Mutating a nanobody against an AsnC family regulator

The target is an AsnC family transcriptional regulator from Bacillota, possibly a single domain of it.

Target sequence: MSCYFEIETKPDNLSQVTDILYKNDTVTQIYRVTGRDKLHVHAVASSSDEMELFLHNVIDTLPGIVSCSCNTILSRIKDIKGLRL

Starting nanobody, numbered sequentially rather than by an antibody scheme: QVQLVESGGGLVQAGGSLRLSCAASGSTSGFFSSGWYRQAPGKQRELVAAISSSGKTYYADSVKGRFTLSRDNAKNTVYLQMNSLKPEDTAVYYCNVWANRRYWGQGTQVTVSS

Structure prediction before any mutation:
């Protein structure tokens, strides 16, 4: 099961949030995007129960979050060349 | 939209019990999961207990055996039964739900006196 997150932090918390997510094995990709202190994050879990636990343990305890959205990835219409998913 | 209202907080003696409620209104179907969190002054918010969409429960080590999380789907309400309360449990308690997006309640104060 794969989810895509858009996370906006307070400026002072961006590096801390990035470090927490980087160390977590459920998180597979983190992108810093232009404009604001915003991250695009991809996570993969073995089940919906595992993903929900990740939401509560990790996402919902992140410091300094301004906004957070999560979308389940239904399919990969065009994927990164050379990746095995 | 989902709106959450926490209730049941208050002042209680150490060793006592409280039952917190988190009632959801608005979109009443499709709850994915819910959690209870607490934040003491000057500390980060921490997860206390969570219940998954399948009904599996998780508890922080500091509350395991003392707190029980349950859900009443007919009332769209999640309950946190808190027993054997300690002064260190003093905090503002927040509930959330994950559905299409995350929704938080306003918080309810729990104060445990020695």
């Amino acid at each position: 099961m794969s989810c895509y997150f858009e996370i906006e932090t307070k400026p002072d918390n961006l590096s801390q949030v990035t470090d927490i997510l980087y160390k977590n094995d459920t998180v597979t990709q983190i992108y810093r995007v232009t404009g604001r202190d915003k991250l695009h994050v991809h996570a993969v879990a073995s089940s919906s129960d595992e993903m929900e636990l990740f939401l509560h343990n990790v996402i919902d305890t992140l410091p300094g979050i301004v906004s957070c959205s999560c979308n389940t990835i239904l399919s990969r219409i065009k994927d990164i060349k050379g990746l095995r998913l | 939209q989902v709106q959450l209202v926490e209730s049941g907080g208050g002042l209680v003696q150490a060793g006592g019990s409280l039952r917190l409620s988190c009632a959801a209104s608005g979109s009443t179907s499709g709850f994915f999961s819910s959690g209870w969190y607490r934040q003491a002054p000057g500390k980060q918010r921490e997860l206390v207990a969570a219940i998954s969409s399948s009904g599996k429960t998780y508890y922080a080590d500091s509350v395991k055996g003392r707190f029980t999380l349950s859900r009443d789907n007919a009332k769209n309400t999640v309950y946190l039964q808190m027993n054997s309360l300690k002064p260190e449990d003093t905090a503002v308690y927040y509930c959330n739900v994950w559905a299409n997006r995350r929704y938080w309640g306003q918080g309810t104060q729990v104060t445990v006196s020695s």

All structures and outcomes here are computed, not measured, so real binding may differ.

Q: The binder's Gly35, in CDR1, only grazes target His56. Might p.Gly35Asp be expected to weaken binding?

A: Yes, poorer binding is predicted, with no reliable pose. Aspartate probably crowds the spot and brings negative charge near target Asp60.

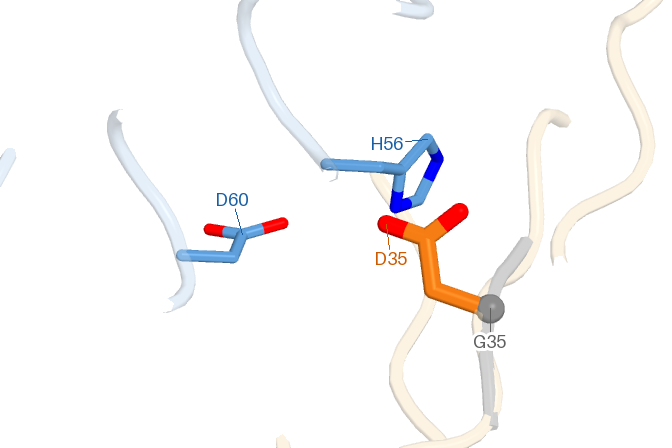
p.Gly35Asp laid onto the earlier pose near target His56 and Asp60, with the old residue gray, the new one orange and the target's residues blue. Dashes in these pictures mark polar contacts in a single prediction; the discussion ignores those that don't recur across predictions.

Q: In CDR2, binder Ser53 hydrogen-bonds to target Glu52 through both backbone and side chain. How does p.Ser53Tyr fare against the current lead, still the starting design?

A: It fares worse in the prediction, and its placement is uncertain. A bulky ring may be unable to reproduce serine's short-range bonding.

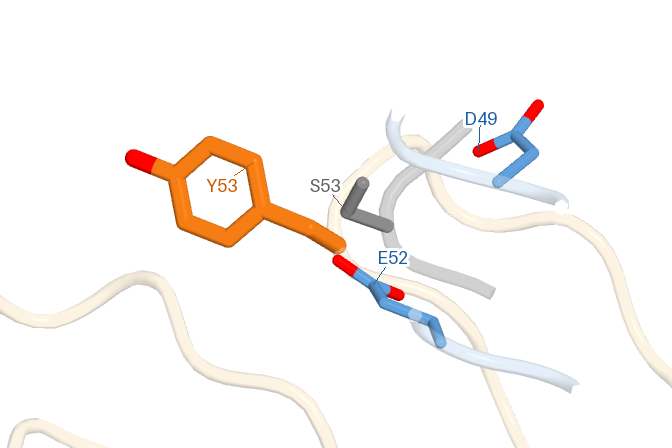
p.Ser53Tyr beside target Asp49 and Glu52.

Q: Next door, binder Ser54 hydrogen-bonds to target Asp49. Does the nanobody attach better after p.Ser54Asp?

A: No, it is predicted to attach less well, and no clear pose emerges. Swapping a hydrogen-bond donor for a carboxylate likely sets two negative charges against each other.

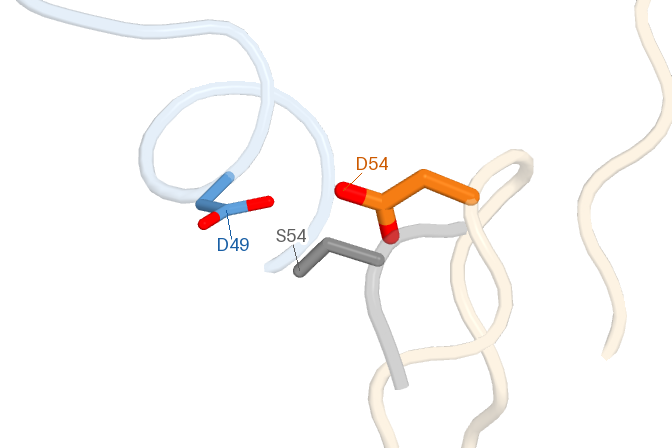
p.Ser54Asp beside target Asp49.

Q: Back at binder Ser53, the partner of target Glu52, does p.Ser53Arg improve complementarity?

A: No, predicted binding is about unchanged, though the pose is unreliable. Positive charge near the target's acids might offset the loss of serine in a way tyrosine cannot. The serine stays.

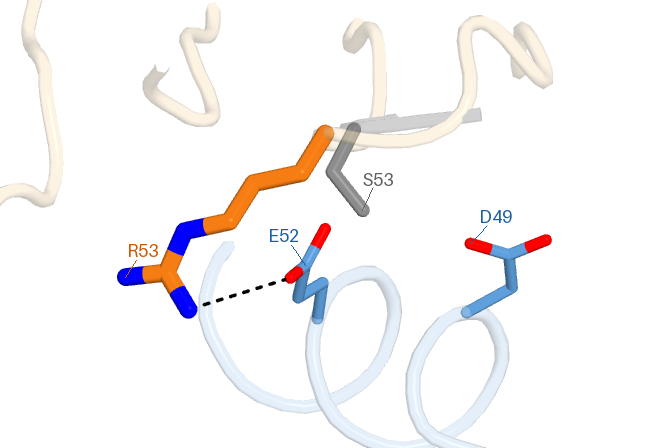
p.Ser53Arg beside target Asp49 and Glu52.

Q: Binder Tyr58, in CDR2, rests against target Leu53 and Asn57. Plainly, does p.Tyr58Asp help or harm?

A: It helps, by prediction, and becomes the current lead. Asp58 still touches Leu53 and now hydrogen-bonds to Asn57. Elsewhere, binder Ser52 gains contact with target Asp49, while binder Asn96 and Trp98 engage target His56. Shedding the ring may let the nanobody settle more closely on this helix.

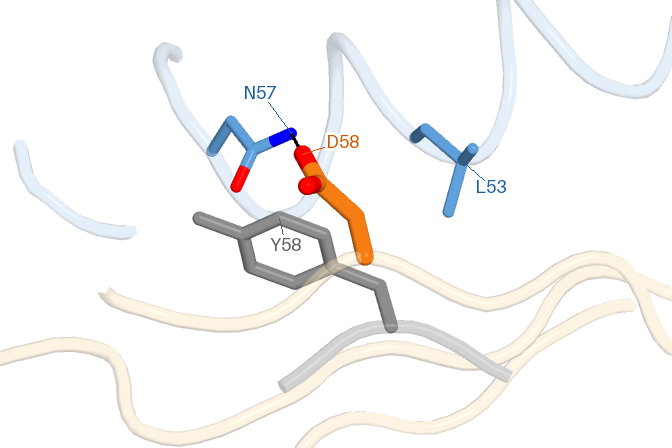
p.Tyr58Asp with target Leu53 and Asn57.

Q: Binder Asn100, in CDR3, has no lasting contact with the target. Might p.Asn100Gln be expected to bind more poorly?

A: No, binding should be similar. The longer amide finds no steady partner either, and the mutation is not kept.

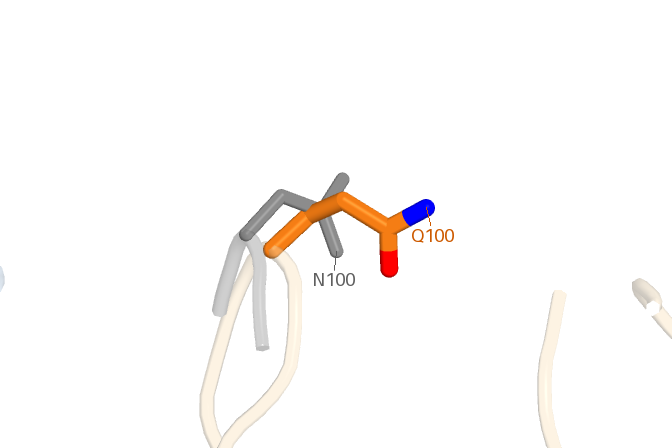
p.Asn100Gln, with no target residue close enough to draw.

Q: The backbone of binder Ser34, in CDR1, hydrogen-bonds to target His56. How does p.Ser34Asp compare with the current lead?

A: It fares far worse in the model, with no dependable pose. Since the bond comes from the backbone, the larger, charged side chain may act indirectly, disturbing how the loop sits.

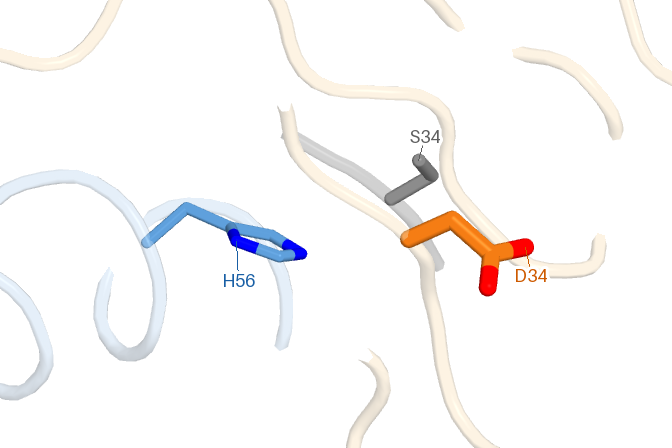
p.Ser34Asp near target His56.

Q: Binder Ser52, in CDR2, hydrogen-bonds to target Asp49 and lies against both it and Leu53. Does p.Ser52Ala make the nanobody attach better?

A: No, it should attach about as before, and the current lead stands. Alanine loses the hydrogen bond but still touches both residues, and binder Trp104 regains a contact with target Asp60 seen in the starting design. The hydroxyl appears dispensable.

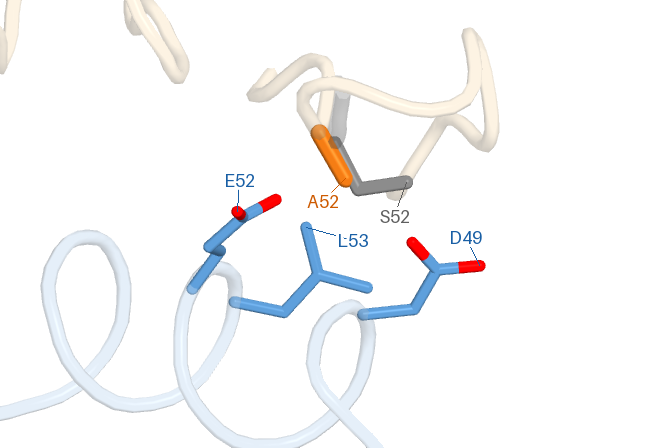
p.Ser52Ala with target Asp49, Glu52 and Leu53.

Q: Binder Asp58 touches target Leu53 and hydrogen-bonds to Asn57. Does p.Asp58Arg improve the fit?

A: No, predicted binding worsens sharply, and the model cannot place the binder with confidence. Despite the acids along this target helix, the immediate neighbours are uncharged, and a long, positive side chain may sit badly among them.

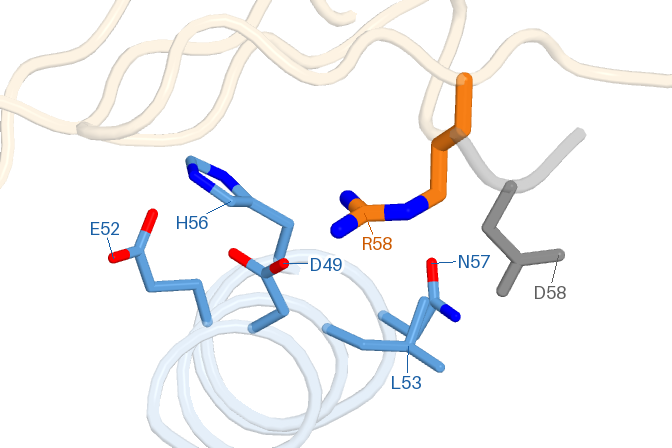
p.Asp58Arg with target Asp49, Glu52, Leu53, His56 and Asn57.

Q: Binder Ser33, in CDR1, leans on target Glu52 and hydrogen-bonds to His56. Does p.Ser33Ala help or harm?

A: It does substantial harm in the prediction and leaves no trustworthy pose. Only a hydroxyl is removed, which suggests that this one, unlike that of binder Ser52, anchors the interface.

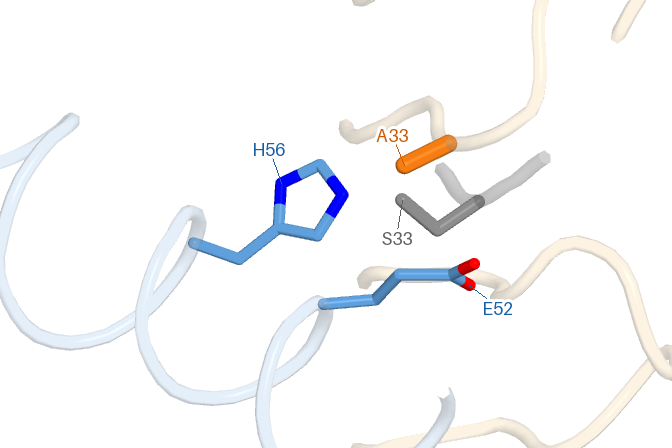
p.Ser33Ala with target Glu52 and His56.

Q: Returning to binder Ser34 and its backbone bond to target His56, might p.Ser34Thr be expected to weaken binding?

A: Yes, poorer binding is expected, though the drop is smaller than with aspartate. The pose is again uncertain. Threonine keeps the hydroxyl and adds only a methyl, so this position may have little room for anything beyond serine.

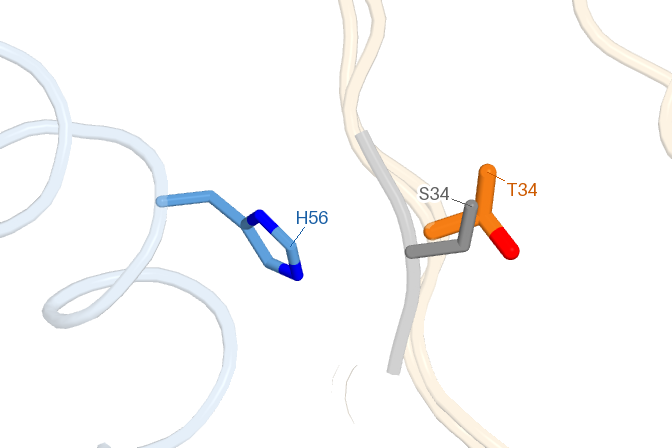
p.Ser34Thr near target His56.

Q: Binder Ser52 still contacts target Asp49 and Leu53, with a hydrogen bond to the former. How does p.Ser52Leu fare?

A: It fares better in the model and takes over as the current lead. Leucine spreads across target Asp49, Glu52 and Leu53, and binder Trp98 now reaches target Ile59. Three binder contacts disappear: the Ser34 backbone bond to His56, Lys56 resting on Asp49, and the Asp58 bond to Asn57. As alanine was neutral, the gain likely comes from covering more nonpolar surface.

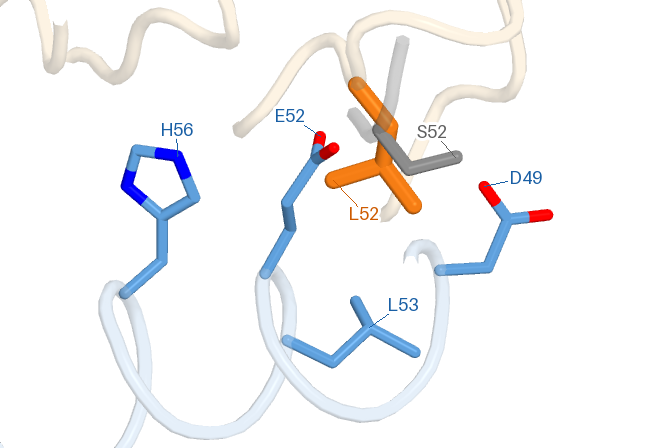
p.Ser52Leu with target Asp49, Glu52, Leu53 and His56.

Q: Binder Arg102, in CDR3, forms a salt bridge with target Asp60. Does the nanobody attach better after p.Arg102Gln?

A: Yes, it is predicted to, and this design is the new current lead. Glutamine hydrogen-bonds to Asp60, nestles against target Cys68 and makes a backbone-to-backbone hydrogen bond with it. The shorter side chain may let CDR3 pair with the target's strand, apparently outweighing the lost salt bridge.

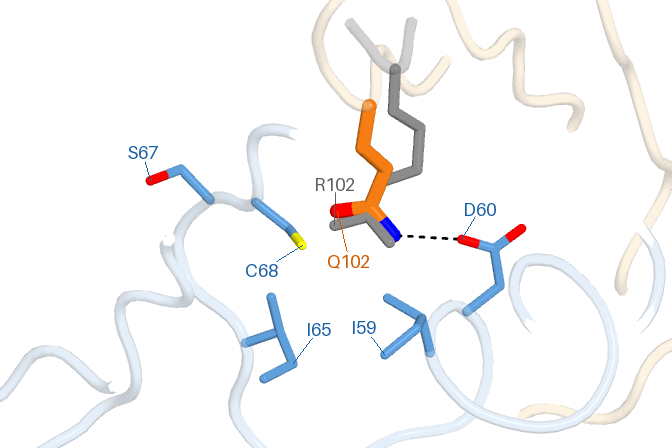
p.Arg102Gln with target Ile59, Asp60, Ile65, Ser67 and Cys68.

Q: Binder Lys56, in CDR2, now just brushes target Asp49. Does p.Lys56Arg improve complementarity?

A: No, computed binding is essentially unchanged, so lysine stays. Arginine skims target Asp49, Glu50 and Leu53, probably too loosely to matter.

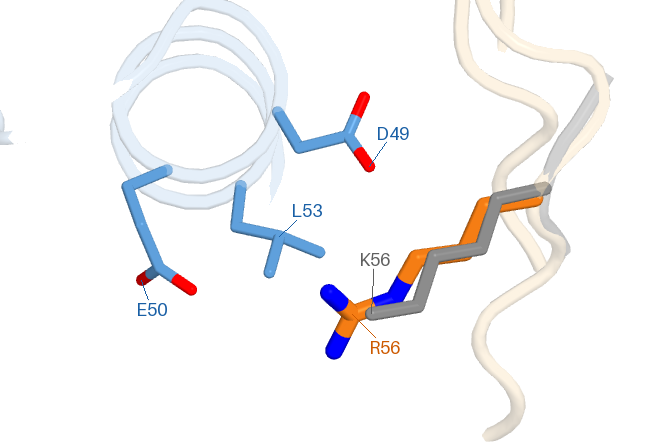
p.Lys56Arg with target Asp49, Glu50 and Leu53.

Q: Binder Arg101, in CDR3, lies against target Ser69. Does p.Arg101Gln help or harm?

A: Neither, really, according to the model, and arginine is retained. Glutamine makes the same contact, so the positive charge seems unimportant here.

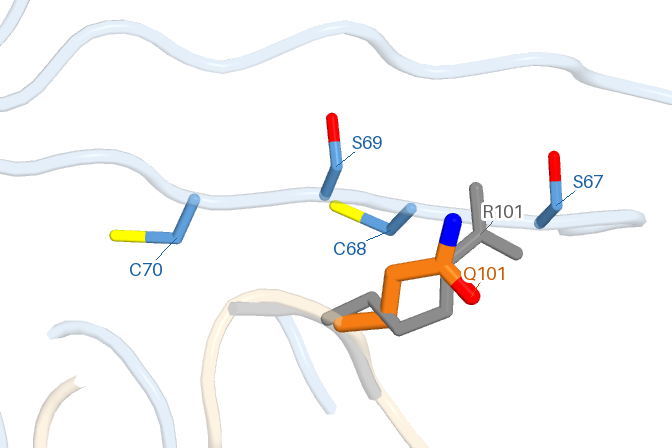
p.Arg101Gln with target Ser67, Cys68, Ser69 and Cys70.

Q: Binder Ala50, in CDR2, sits against target His56. Might p.Ala50Arg be expected to bind more poorly?

A: Yes, much poorer binding is expected. Arginine still touches His56, but the pose shifts. Binder Ser33 loses its hydrogen bond and contact with target Glu52, binder Tyr37 loses its bond to target Asp60, and binder Phe32 picks up target Met1. The long side chain likely pries the central contacts apart.

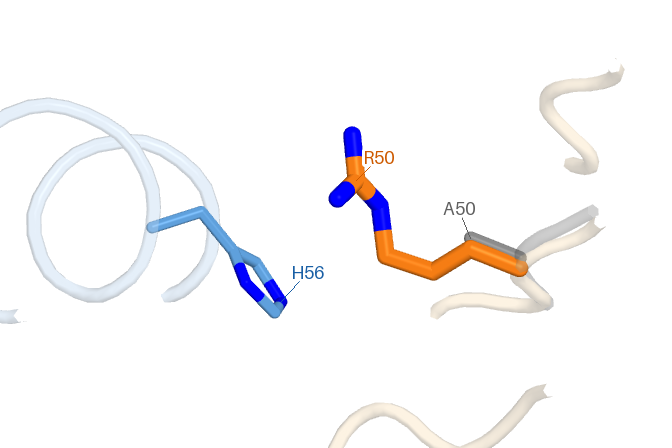
p.Ala50Arg at target His56, with the old binder laid onto the new pose.

Q: In the current lead, binder Asn100 now shares a backbone-to-backbone hydrogen bond with target Cys70. How does p.Asn100Gln fare in this setting?

A: It fares about equally in the prediction and is not adopted. The bond persists, as one might expect when it involves neither side chain.

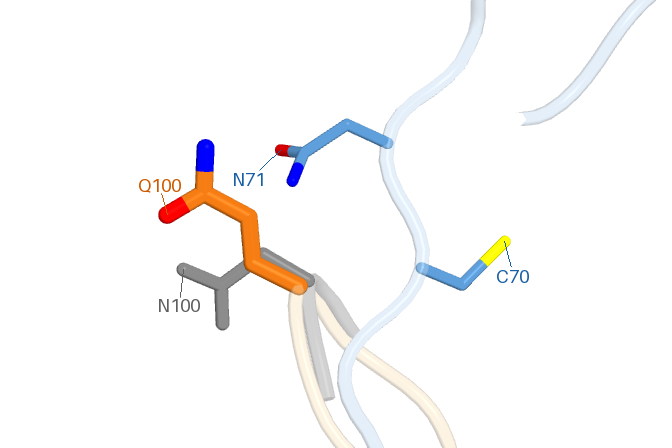
p.Asn100Gln with target Cys70 and Asn71.

Q: Binder Asp58 now touches only target Leu53. Does p.Asp58Met make the nanobody attach better?

A: No, it should attach about as before, so aspartate remains. Methionine keeps the Leu53 contact, suggesting that negative charge is not essential. The earlier gain at this position may owe more to removing tyrosine, though the contacts do not settle that.

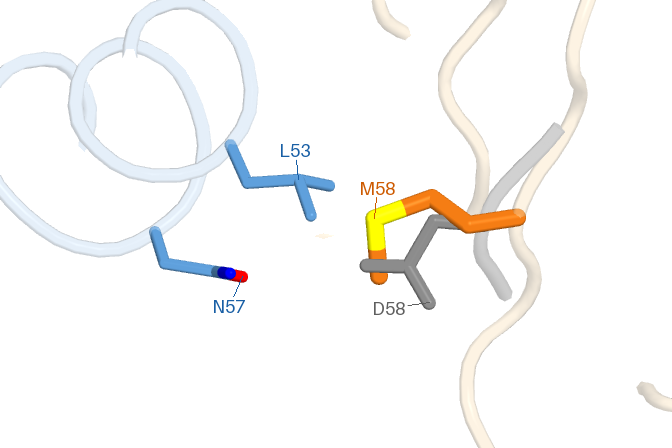
p.Asp58Met with target Leu53 and Asn57.

The best design overall carries p.Tyr58Asp, p.Ser52Leu and p.Arg102Gln. It is predicted to bind far better than the starting nanobody, with moderate confidence in the modelled interface.

Final sequence: QVQLVESGGGLVQAGGSLRLSCAASGSTSGFFSSGWYRQAPGKQRELVAAILSSGKTDYADSVKGRFTLSRDNAKNTVYLQMNSLKPEDTAVYYCNVWANRQYWGQGTQVTVSS

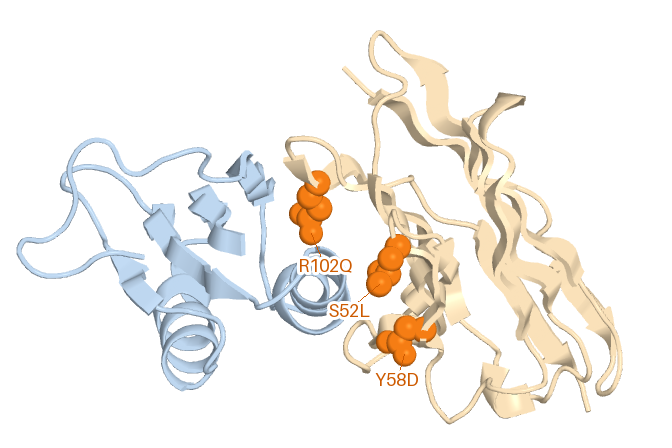
The final complex, with the target pale blue, the binder pale orange and the side chains that differ from the start shown as orange spheres.

So what does this target want? The predictions favor a binder that covers the helical surface from target Asp49 to Asp60 and pairs with the strand at Cys68 to Cys70. Along the helix, they favor small hydrogen-bonding side chains: binder Ser33 for target Glu52 and His56, Ser53 for Glu52, and Ser54 for Asp49. Binder position 52 does best with a nonpolar leucine over target Leu53, while position 58 accepts aspartate or methionine.

In the model, target Asp60 is held by hydrogen bonds from binder Tyr37, Asn96, Trp98 and Gln102, and Trp98 also covers target Leu55, Ile59, Cys68 and Cys70. Of those binder residues only position 102 is varied, and there neutral glutamine is favored over arginine. Backbone bonds from binder positions 100 and 102 secure the strand, and conservative swaps at 56, 100 and 101 make little difference.

The predictions argue against enlarging binder Ser34, Gly35 or Ala50 near target His56, removing the Ser33 hydroxyl, or placing tyrosine at 53 or aspartate at 54. They also discourage adding arginine just because the target surface is acidic: it brings no gain at binder positions 53 and 56, and a large predicted loss at 50 and 58.